A glutamate, the last of three consecutive acidic residues, sits on a strand beside a hydrophobic patch of bacterial cytidine deaminase, the target of this 64-residue helical minibinder.

Target sequence: MSAKKKKTTTKKTGARAPKKTSAKGSKTDKVDAKLLDRLLEQAITVRENAYAPFSEYRVGAAIATKSGKIYAGCNVENSSYGATICAERGAVMQMIAAGDREPVAMSVVTSDGGSPCGICRQVLAEFVEDMPIVLANLEDESGHVVHLADLLPLAFRLR

Starting binder: DRLREKERRVQRALRELRNAKTKEEFEKIEKKYGEELGGPFYEEIAKVDPIAASFYKIYKKRFQ

Co-folded model of the target and the binder:
Amino acid sequence: MSAKKKKTTTKKTGARAPKKTSAKGSKTDKVDAKLLDRLLEQAITVRENAYAPFSEYRVGAAIATKSGKIYAGCNVENSSYGATICAERGAVMQMIAAGDREPVAMSVVTSDGGSPCGICRQVLAEFVEDMPIVLANLEDESGHVVHLADLLPLAFRLR
Amino acid sequence: DRLREKERRVQRALRELRNAKTKEEFEKIEKKYGEELGGPFYEEIAKVDPIAASFYKIYKKRFQ
């Protein structure tokens, strides 16, 4: 017998003409300044160790958890691109290896401000329903905060 | 307008700070742009862009 279902709202998402998006969320969106500093510094630092000889696209990522610790990872490219490990997954592996399973915020530092790939979104969604993710562009010092739940709405879960 | 002009000044300042090669050069840039922004440099960029303020602190650490 399945557990009690979530609220059975039947409200159909109306087909409305998409409004022009003028904002990608708040610049900090509830990541306090001290946490922001730690997340960016750790991601920038670990990014320098990225193994990306084929693309030259180096990525650093840092995850903060409820314990107050931060775990960092960088991308590891492979000649078979499907075997490449993204920075976000590297950070998750460090977090899990330390026995920590409760992420609360993340940073991703790139040369273009890119967001996590679909595989990484699903991997992150395993551990948290939502969290802020700081996306930062090292080339122009720009960035903003997105939310995991917006990147992967209705995430598939076996729980 | 005024916020966009501050954002442009912050971006110019950070580019110069990124390229500073000595502590003295860094401090000259801080002073120049602090005067343009109308207050202490860190406090003024934090009002406009907290992520930019974080980059500033990271760049400053190079000379500590």

All structures and effects on binding described here are computed predictions, not laboratory measurements.

## Mutant 1: K57R

True or false: K57R is predicted to cost the starting binder some binding. False; it gains binding in the model and becomes the running best. On binder helix 4, Arg57 lies against target Asp37 and forms a salt bridge with it, as lysine does. Arginine's broader charged group may pair better, though the contacts show no clear advantage.

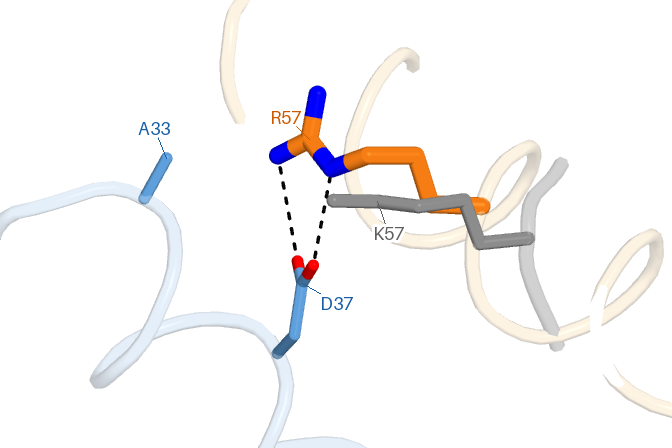
K57R is shown with the old side chain gray, the new one orange, and target Ala33 and Asp37 blue. Only one of the repeated predictions is pictured each time, with dashes for its possible hydrogen bonds; only those that persist from model to model count as bonds in the text.

## Mutant 2: P50L+I51K

True or false: P50L+I51K is predicted to bind less tightly than the running best. True, far less tightly. On binder helix 4, Pro50 only grazes target Leu36, while Ile51 nestles against target Leu36, Val134, Gly143 and His144. The mutant cannot be placed reliably. Burying lysine's charge is a plausible cause, but the mutations are not tested separately.

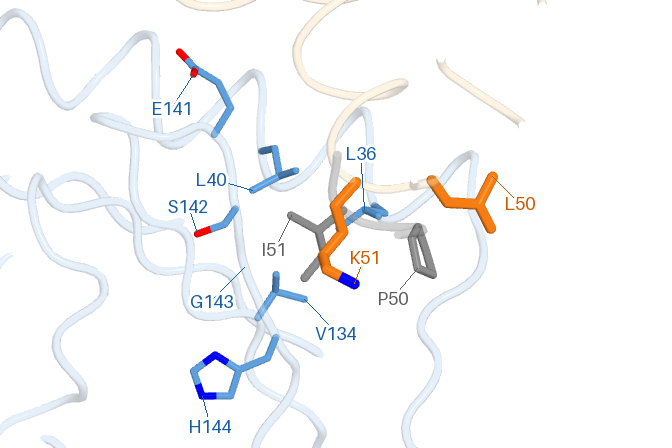
P50L+I51K is shown near target Leu36, Val134, Gly143 and His144.

## Mutant 3: R15T

Will R15T let the binder engage the target more strongly? No, predicted binding is about as strong. On binder helix 1, Arg15 hydrogen-bonds to the backbone of target Glu139, whereas threonine merely brushes target Glu141. That bond appears dispensable, and the running best is unchanged.

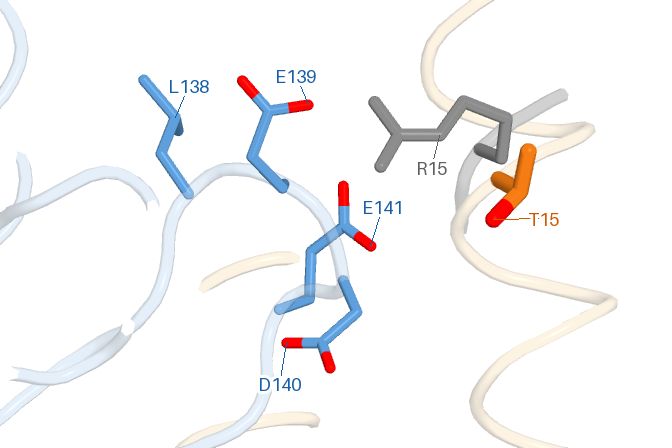
R15T is shown beside target Leu138 through Glu141.

## Mutant 4: Y59R

What happens to affinity when Y59R is introduced? Predicted affinity falls. Tyr59, on binder helix 4, rests against target Glu141 and hydrogen-bonds to it. Arginine substitutes a salt bridge, while binder Leu14 loses its packing there and binder Arg18 trades its own bridge for other contacts. The new charge may disturb partners already gathered around this glutamate.

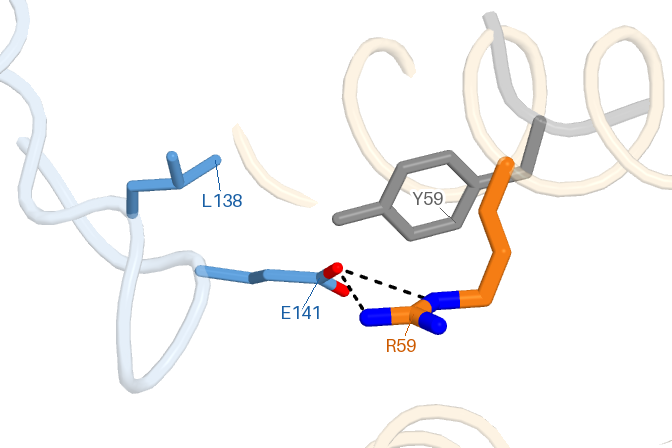
Y59R is shown with target Leu138 and Glu141.

## Mutant 5: R18L

Is R18L a stronger or weaker binder than the running best? Neither; it is predicted to be about on par and is not kept. On binder helix 1, leucine gives up Arg18's salt bridge to target Glu141 and hydrogen bond to the target's Leu138 backbone. Binder Arg15 takes over the bridge, which may compensate.

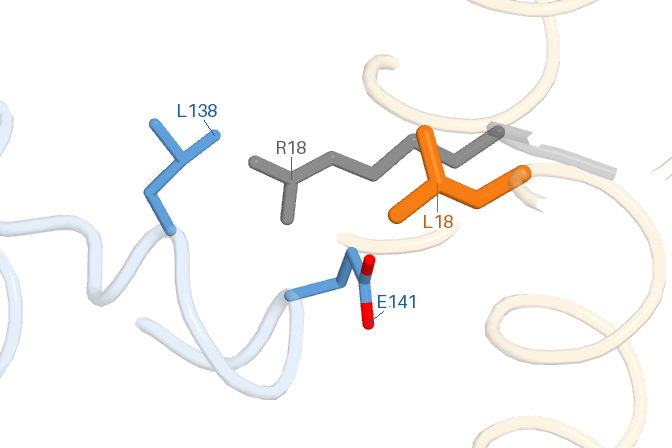
R18L is shown with target Leu138 and Glu141.

## Mutant 6: P50D

True or false: P50D would cost the binder some binding. False; predicted binding improves, and P50D joins K57R in the running best. Where proline scarcely reaches target Leu36, binder Asp50 forms a salt bridge with Lys30 on a target loop. This pairing apparently outweighs binder Ile51's lost contact with Leu36.

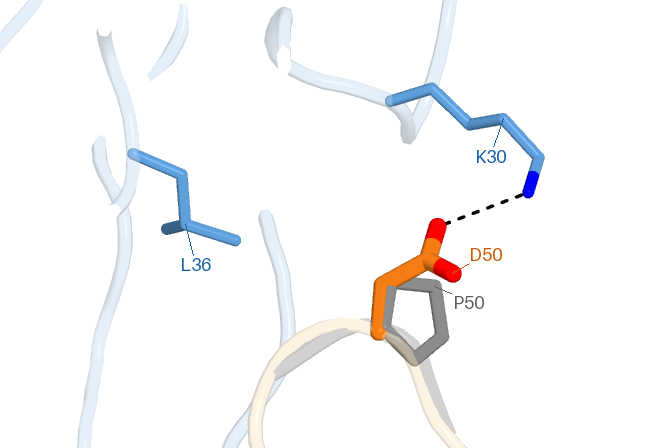
P50D is shown with target Lys30 and Leu36.

## Mutant 7: F55Y

True or false: F55Y binds less tightly than the running best in the model. True, predicted binding is looser. Phe55, on binder helix 4, sits against target Ile44, Ala136, Leu138 and Glu141. Tyrosine gains hydrogen bonds to the target backbone at Asn137 and Ser142 but leaves Ile44 and Ala136, suggesting that nonpolar packing is worth more here.

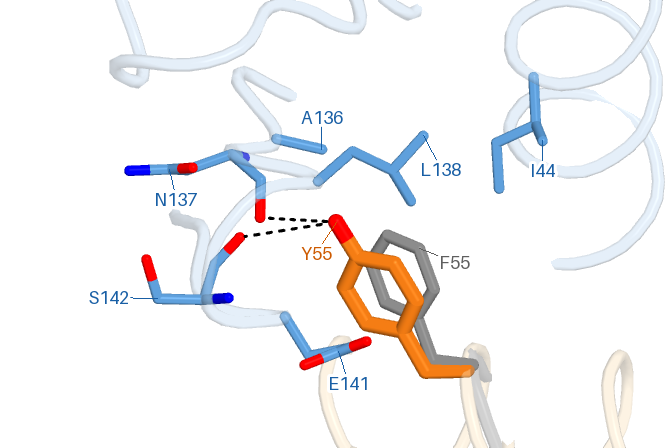
F55Y is shown near target Ile44, Ala136, Asn137 and Ser142, with the old binder laid onto the new pose.

## Mutant 8: S54E

Will S54E let the binder engage the target more strongly? No, predicted engagement is far weaker. Ser54, on binder helix 4, touches target Leu36 and hydrogen-bonds to target Asp37. Glutamate loses that bond and brings a negative charge close to Asp37, so both repulsion and bulk may contribute.

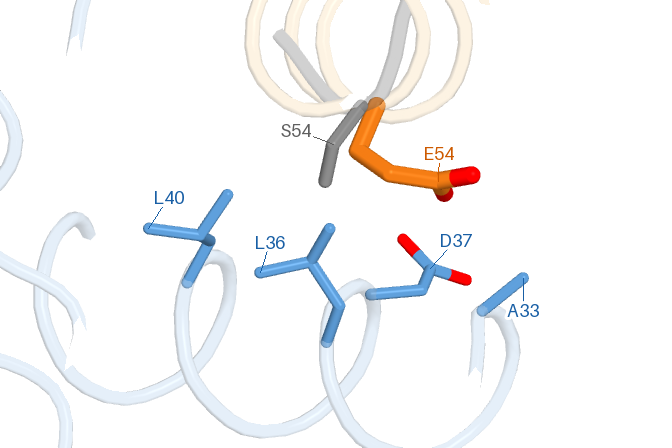
S54E is shown near target Leu36 and Asp37, with the old binder laid onto the new pose.

## Mutant 9: L14K

What happens to affinity when L14K is introduced? Computed affinity falls sharply. Leu14, on binder helix 1, leans on target Glu141. Lysine keeps that contact and adds hydrogen bonds to the target backbone at Asp140 and Glu141, while binder Ile51 leaves target Val134. Partly burying a charge may be costly, but the contacts do not readily explain so large a drop.

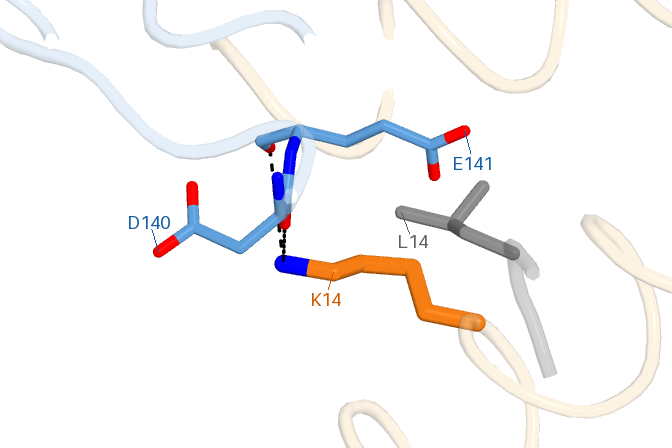
L14K is shown with target Asp140 and Glu141.

## Mutant 10: Q11Y

Is Q11Y a stronger or weaker binder than the running best? It is predicted to be weaker. Gln11, on binder helix 1, skims target Asp140, whereas tyrosine settles against target Glu141. The ring may crowd an already surrounded residue, though the contacts leave the cause unclear.

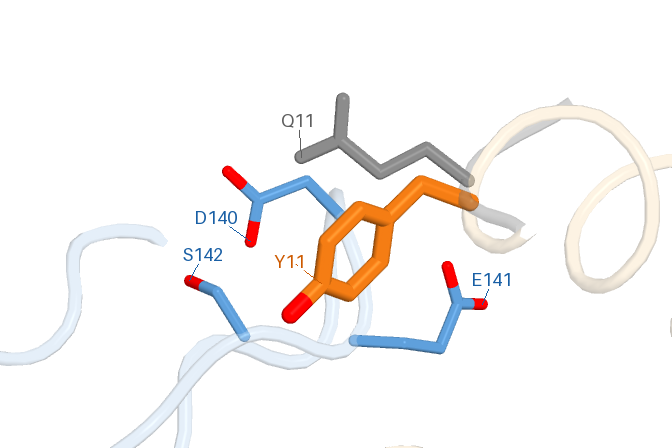
Q11Y is shown with target Asp140, Glu141 and Ser142.

## Mutant 11: S54T+Y59E

True or false: S54T+Y59E would cost the binder some binding. True, much predicted binding is lost. Binder Thr54 preserves the hydrogen bond to target Asp37, but its packing shifts from target Leu36 to Asp37 and Leu40. Binder Glu59 replaces tyrosine's hydrogen bond to target Glu141 with a nearby like charge. Either mutation could be responsible.

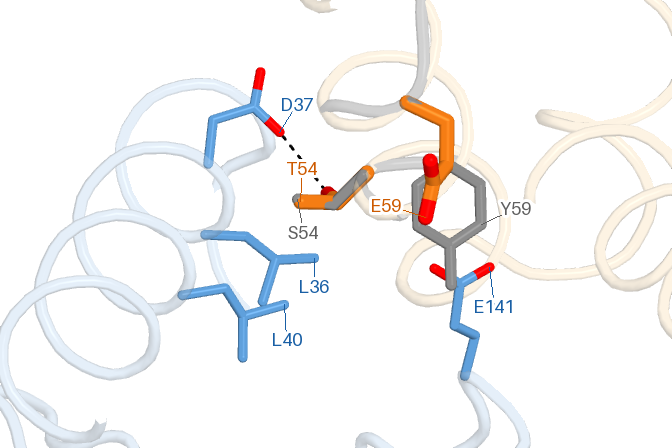
S54T+Y59E is shown near target Asp37, Leu40 and Glu141, with the old binder laid onto the new pose.

## Mutant 12: S54K

True or false: S54K is expected to bind less tightly than the running best. True, by a wide margin. Lysine could in principle replace serine's hydrogen bond to target Asp37 with a salt bridge, yet no dependable complex emerges. Since both charges fare badly, limited room is a likely explanation.

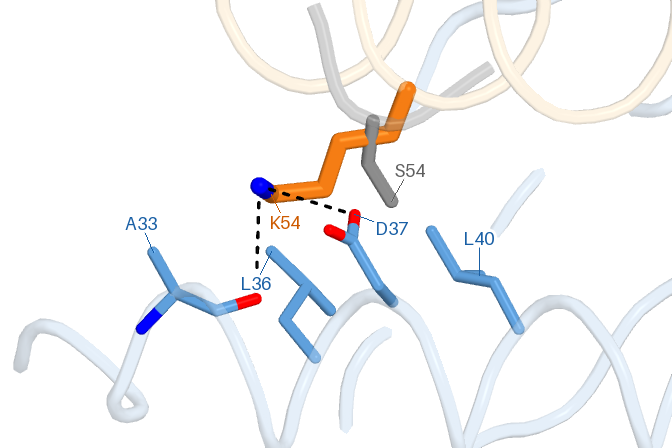
S54K is shown with target Ala33, Leu36, Asp37 and Leu40.

## Mutant 13: Q11S+S54N

Will Q11S+S54N let the binder engage the target more strongly? No, far less strongly in the model, and its placement is uncertain. Binder Gln11 hardly meets target Asp140, while binder Ser54 bonds to target Asp37. That makes S54N the likelier cause, though this pair cannot establish it.

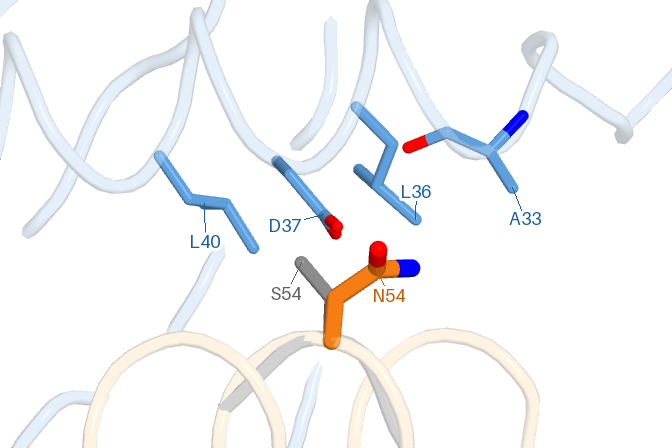
S54N is shown near target Leu36 and Asp37, with the mutant laid onto the earlier design's pose.

## Mutant 14: S54Q

What happens to affinity when S54Q is introduced? Predicted affinity drops steeply, with no trustworthy bound arrangement. Glutamine is neutral and can donate hydrogen bonds, but is probably too long for serine's place beside target Leu36 and Asp37.

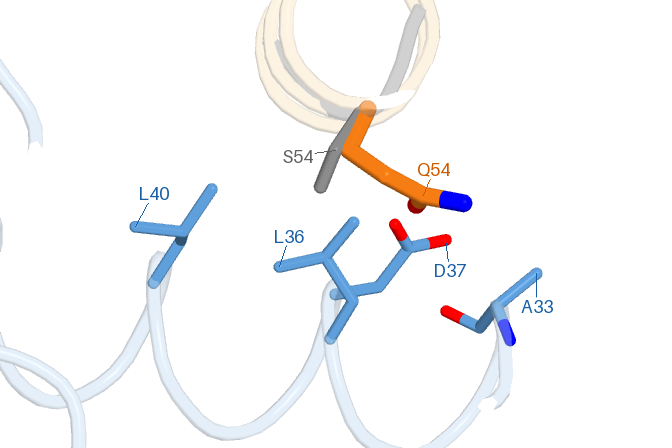
S54Q is shown near target Leu36 and Asp37, with the mutant laid onto the earlier design's pose.

## Mutant 15: R15E+D49S

Is R15E+D49S a stronger or weaker binder than the running best? It is predicted to be stronger, and both mutations are carried forward. Binder position 15 only brushes target Glu141 before and after. In a binder loop, Asp49 grazes target Gly143, while Ser49 has no consistent partner. Binder Arg18 also loses its hydrogen bond to the target's Leu138 backbone. These contacts do not explain the gain, and neither mutation can be credited alone.

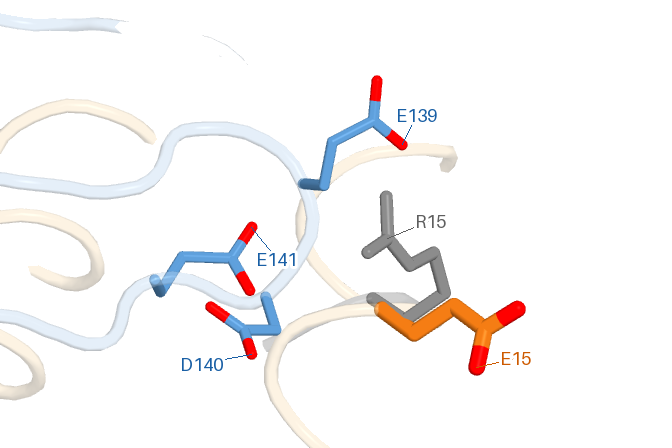
R15E is shown with target Glu139, Asp140 and Glu141.

## Mutant 16: S54P

True or false: S54P would cost the binder some binding. True, the predicted loss is large. Proline touches target Leu36 and Leu40 but cannot donate serine's hydrogen bond to Asp37. Binder Ile51 also slips off target Val134 and His144, perhaps because proline distorts the helix.

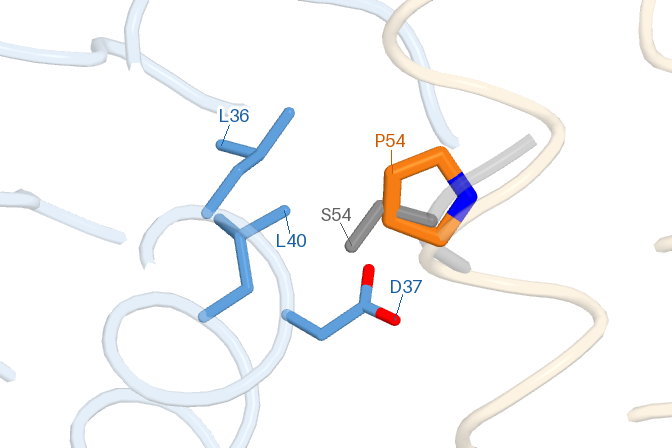
S54P is shown with target Leu36, Asp37 and Leu40.

## Mutant 17: S54F

True or false: S54F is predicted to bind less tightly than the running best. True, much less tightly. The ring spreads over target Leu36, Asp37, Leu40, Glu41 and Ile44 without serine's hydrogen bond. Binder Phe55, Arg57 and Ile58 lose their packing against Ile44, Asp37 and Leu40, respectively, suggesting that it displaces its neighbors.

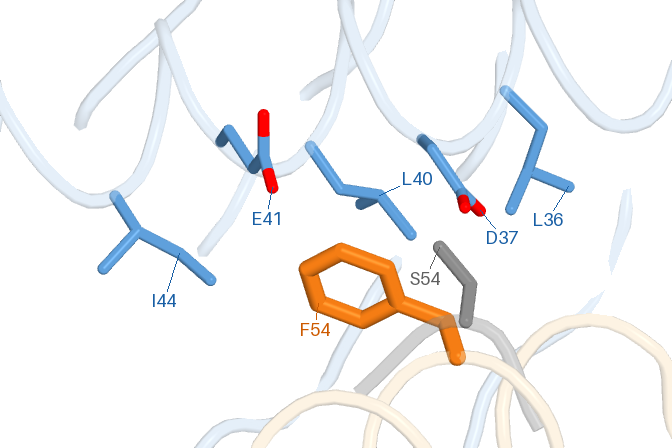
S54F is shown with target Leu36, Asp37, Leu40, Glu41 and Ile44.

## Mutant 18: E15Q

Will E15Q let the binder engage the target more strongly? No, about as strongly in the model, so binder Glu15 stays. Glutamine turns a glancing contact into hydrogen bonds with target Glu141 and the Glu139 backbone, and binder Arg18 regains its bond to target Leu138. Such bonds may do little more than replace bonds to water.

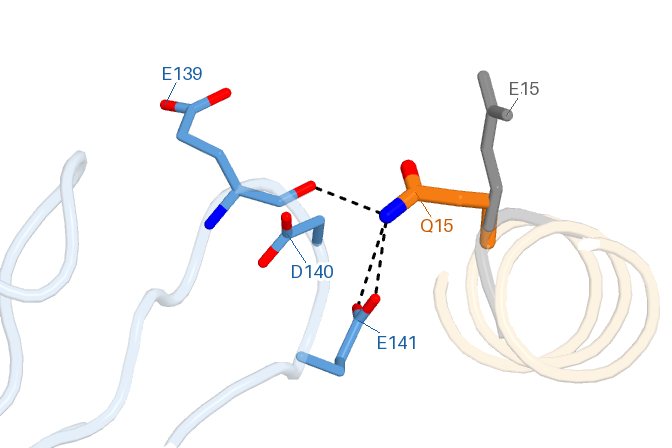
E15Q is shown with target Glu139, Asp140 and Glu141.

## What the target wants

The best design overall carries R15E+D49S+P50D+K57R. It is predicted to bind far better than the start, with a confidently modelled interface.

Final binder: DRLREKERRVQRALEELRNAKTKEEFEKIEKKYGEELGGPFYEEIAKVSDIAASFYRIYKKRFQ

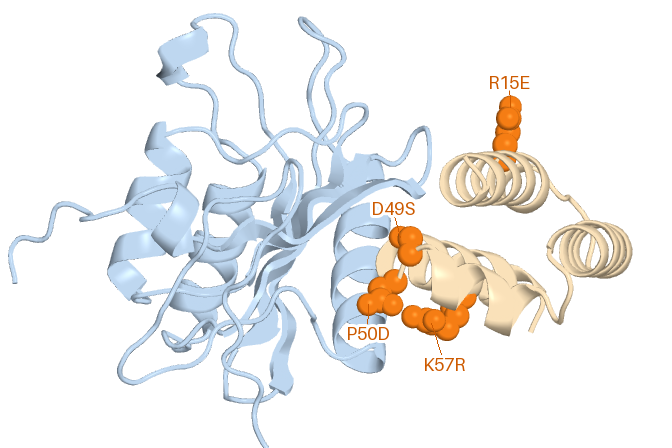
The final complex is shown with the target pale blue, the binder pale orange, and side chains that differ from the start as orange spheres.

On binder helix 4, the predictions favor nonpolar Ile51, Phe55 and Ile58 against the patch formed by target Leu40, Ile44, Val134, Ala136 and Leu138. Around it, binder Asp50, Arg57 and Lys61 pair with the opposite charges of target Lys30, Asp37 and Glu41. Binder position 54 favors a small hydrogen-bond donor, as every mutant replacing its serine fares far worse.

Target Glu141 is best served by binder Leu14 and Tyr59 with an arginine nearby, while binder positions 15 and 18 tolerate the changes tried. The predictions disfavor bulk or proline at binder position 54, charge at 14 or 59 and probably 51, and tyrosine at 11 or 55, even when these add new contacts.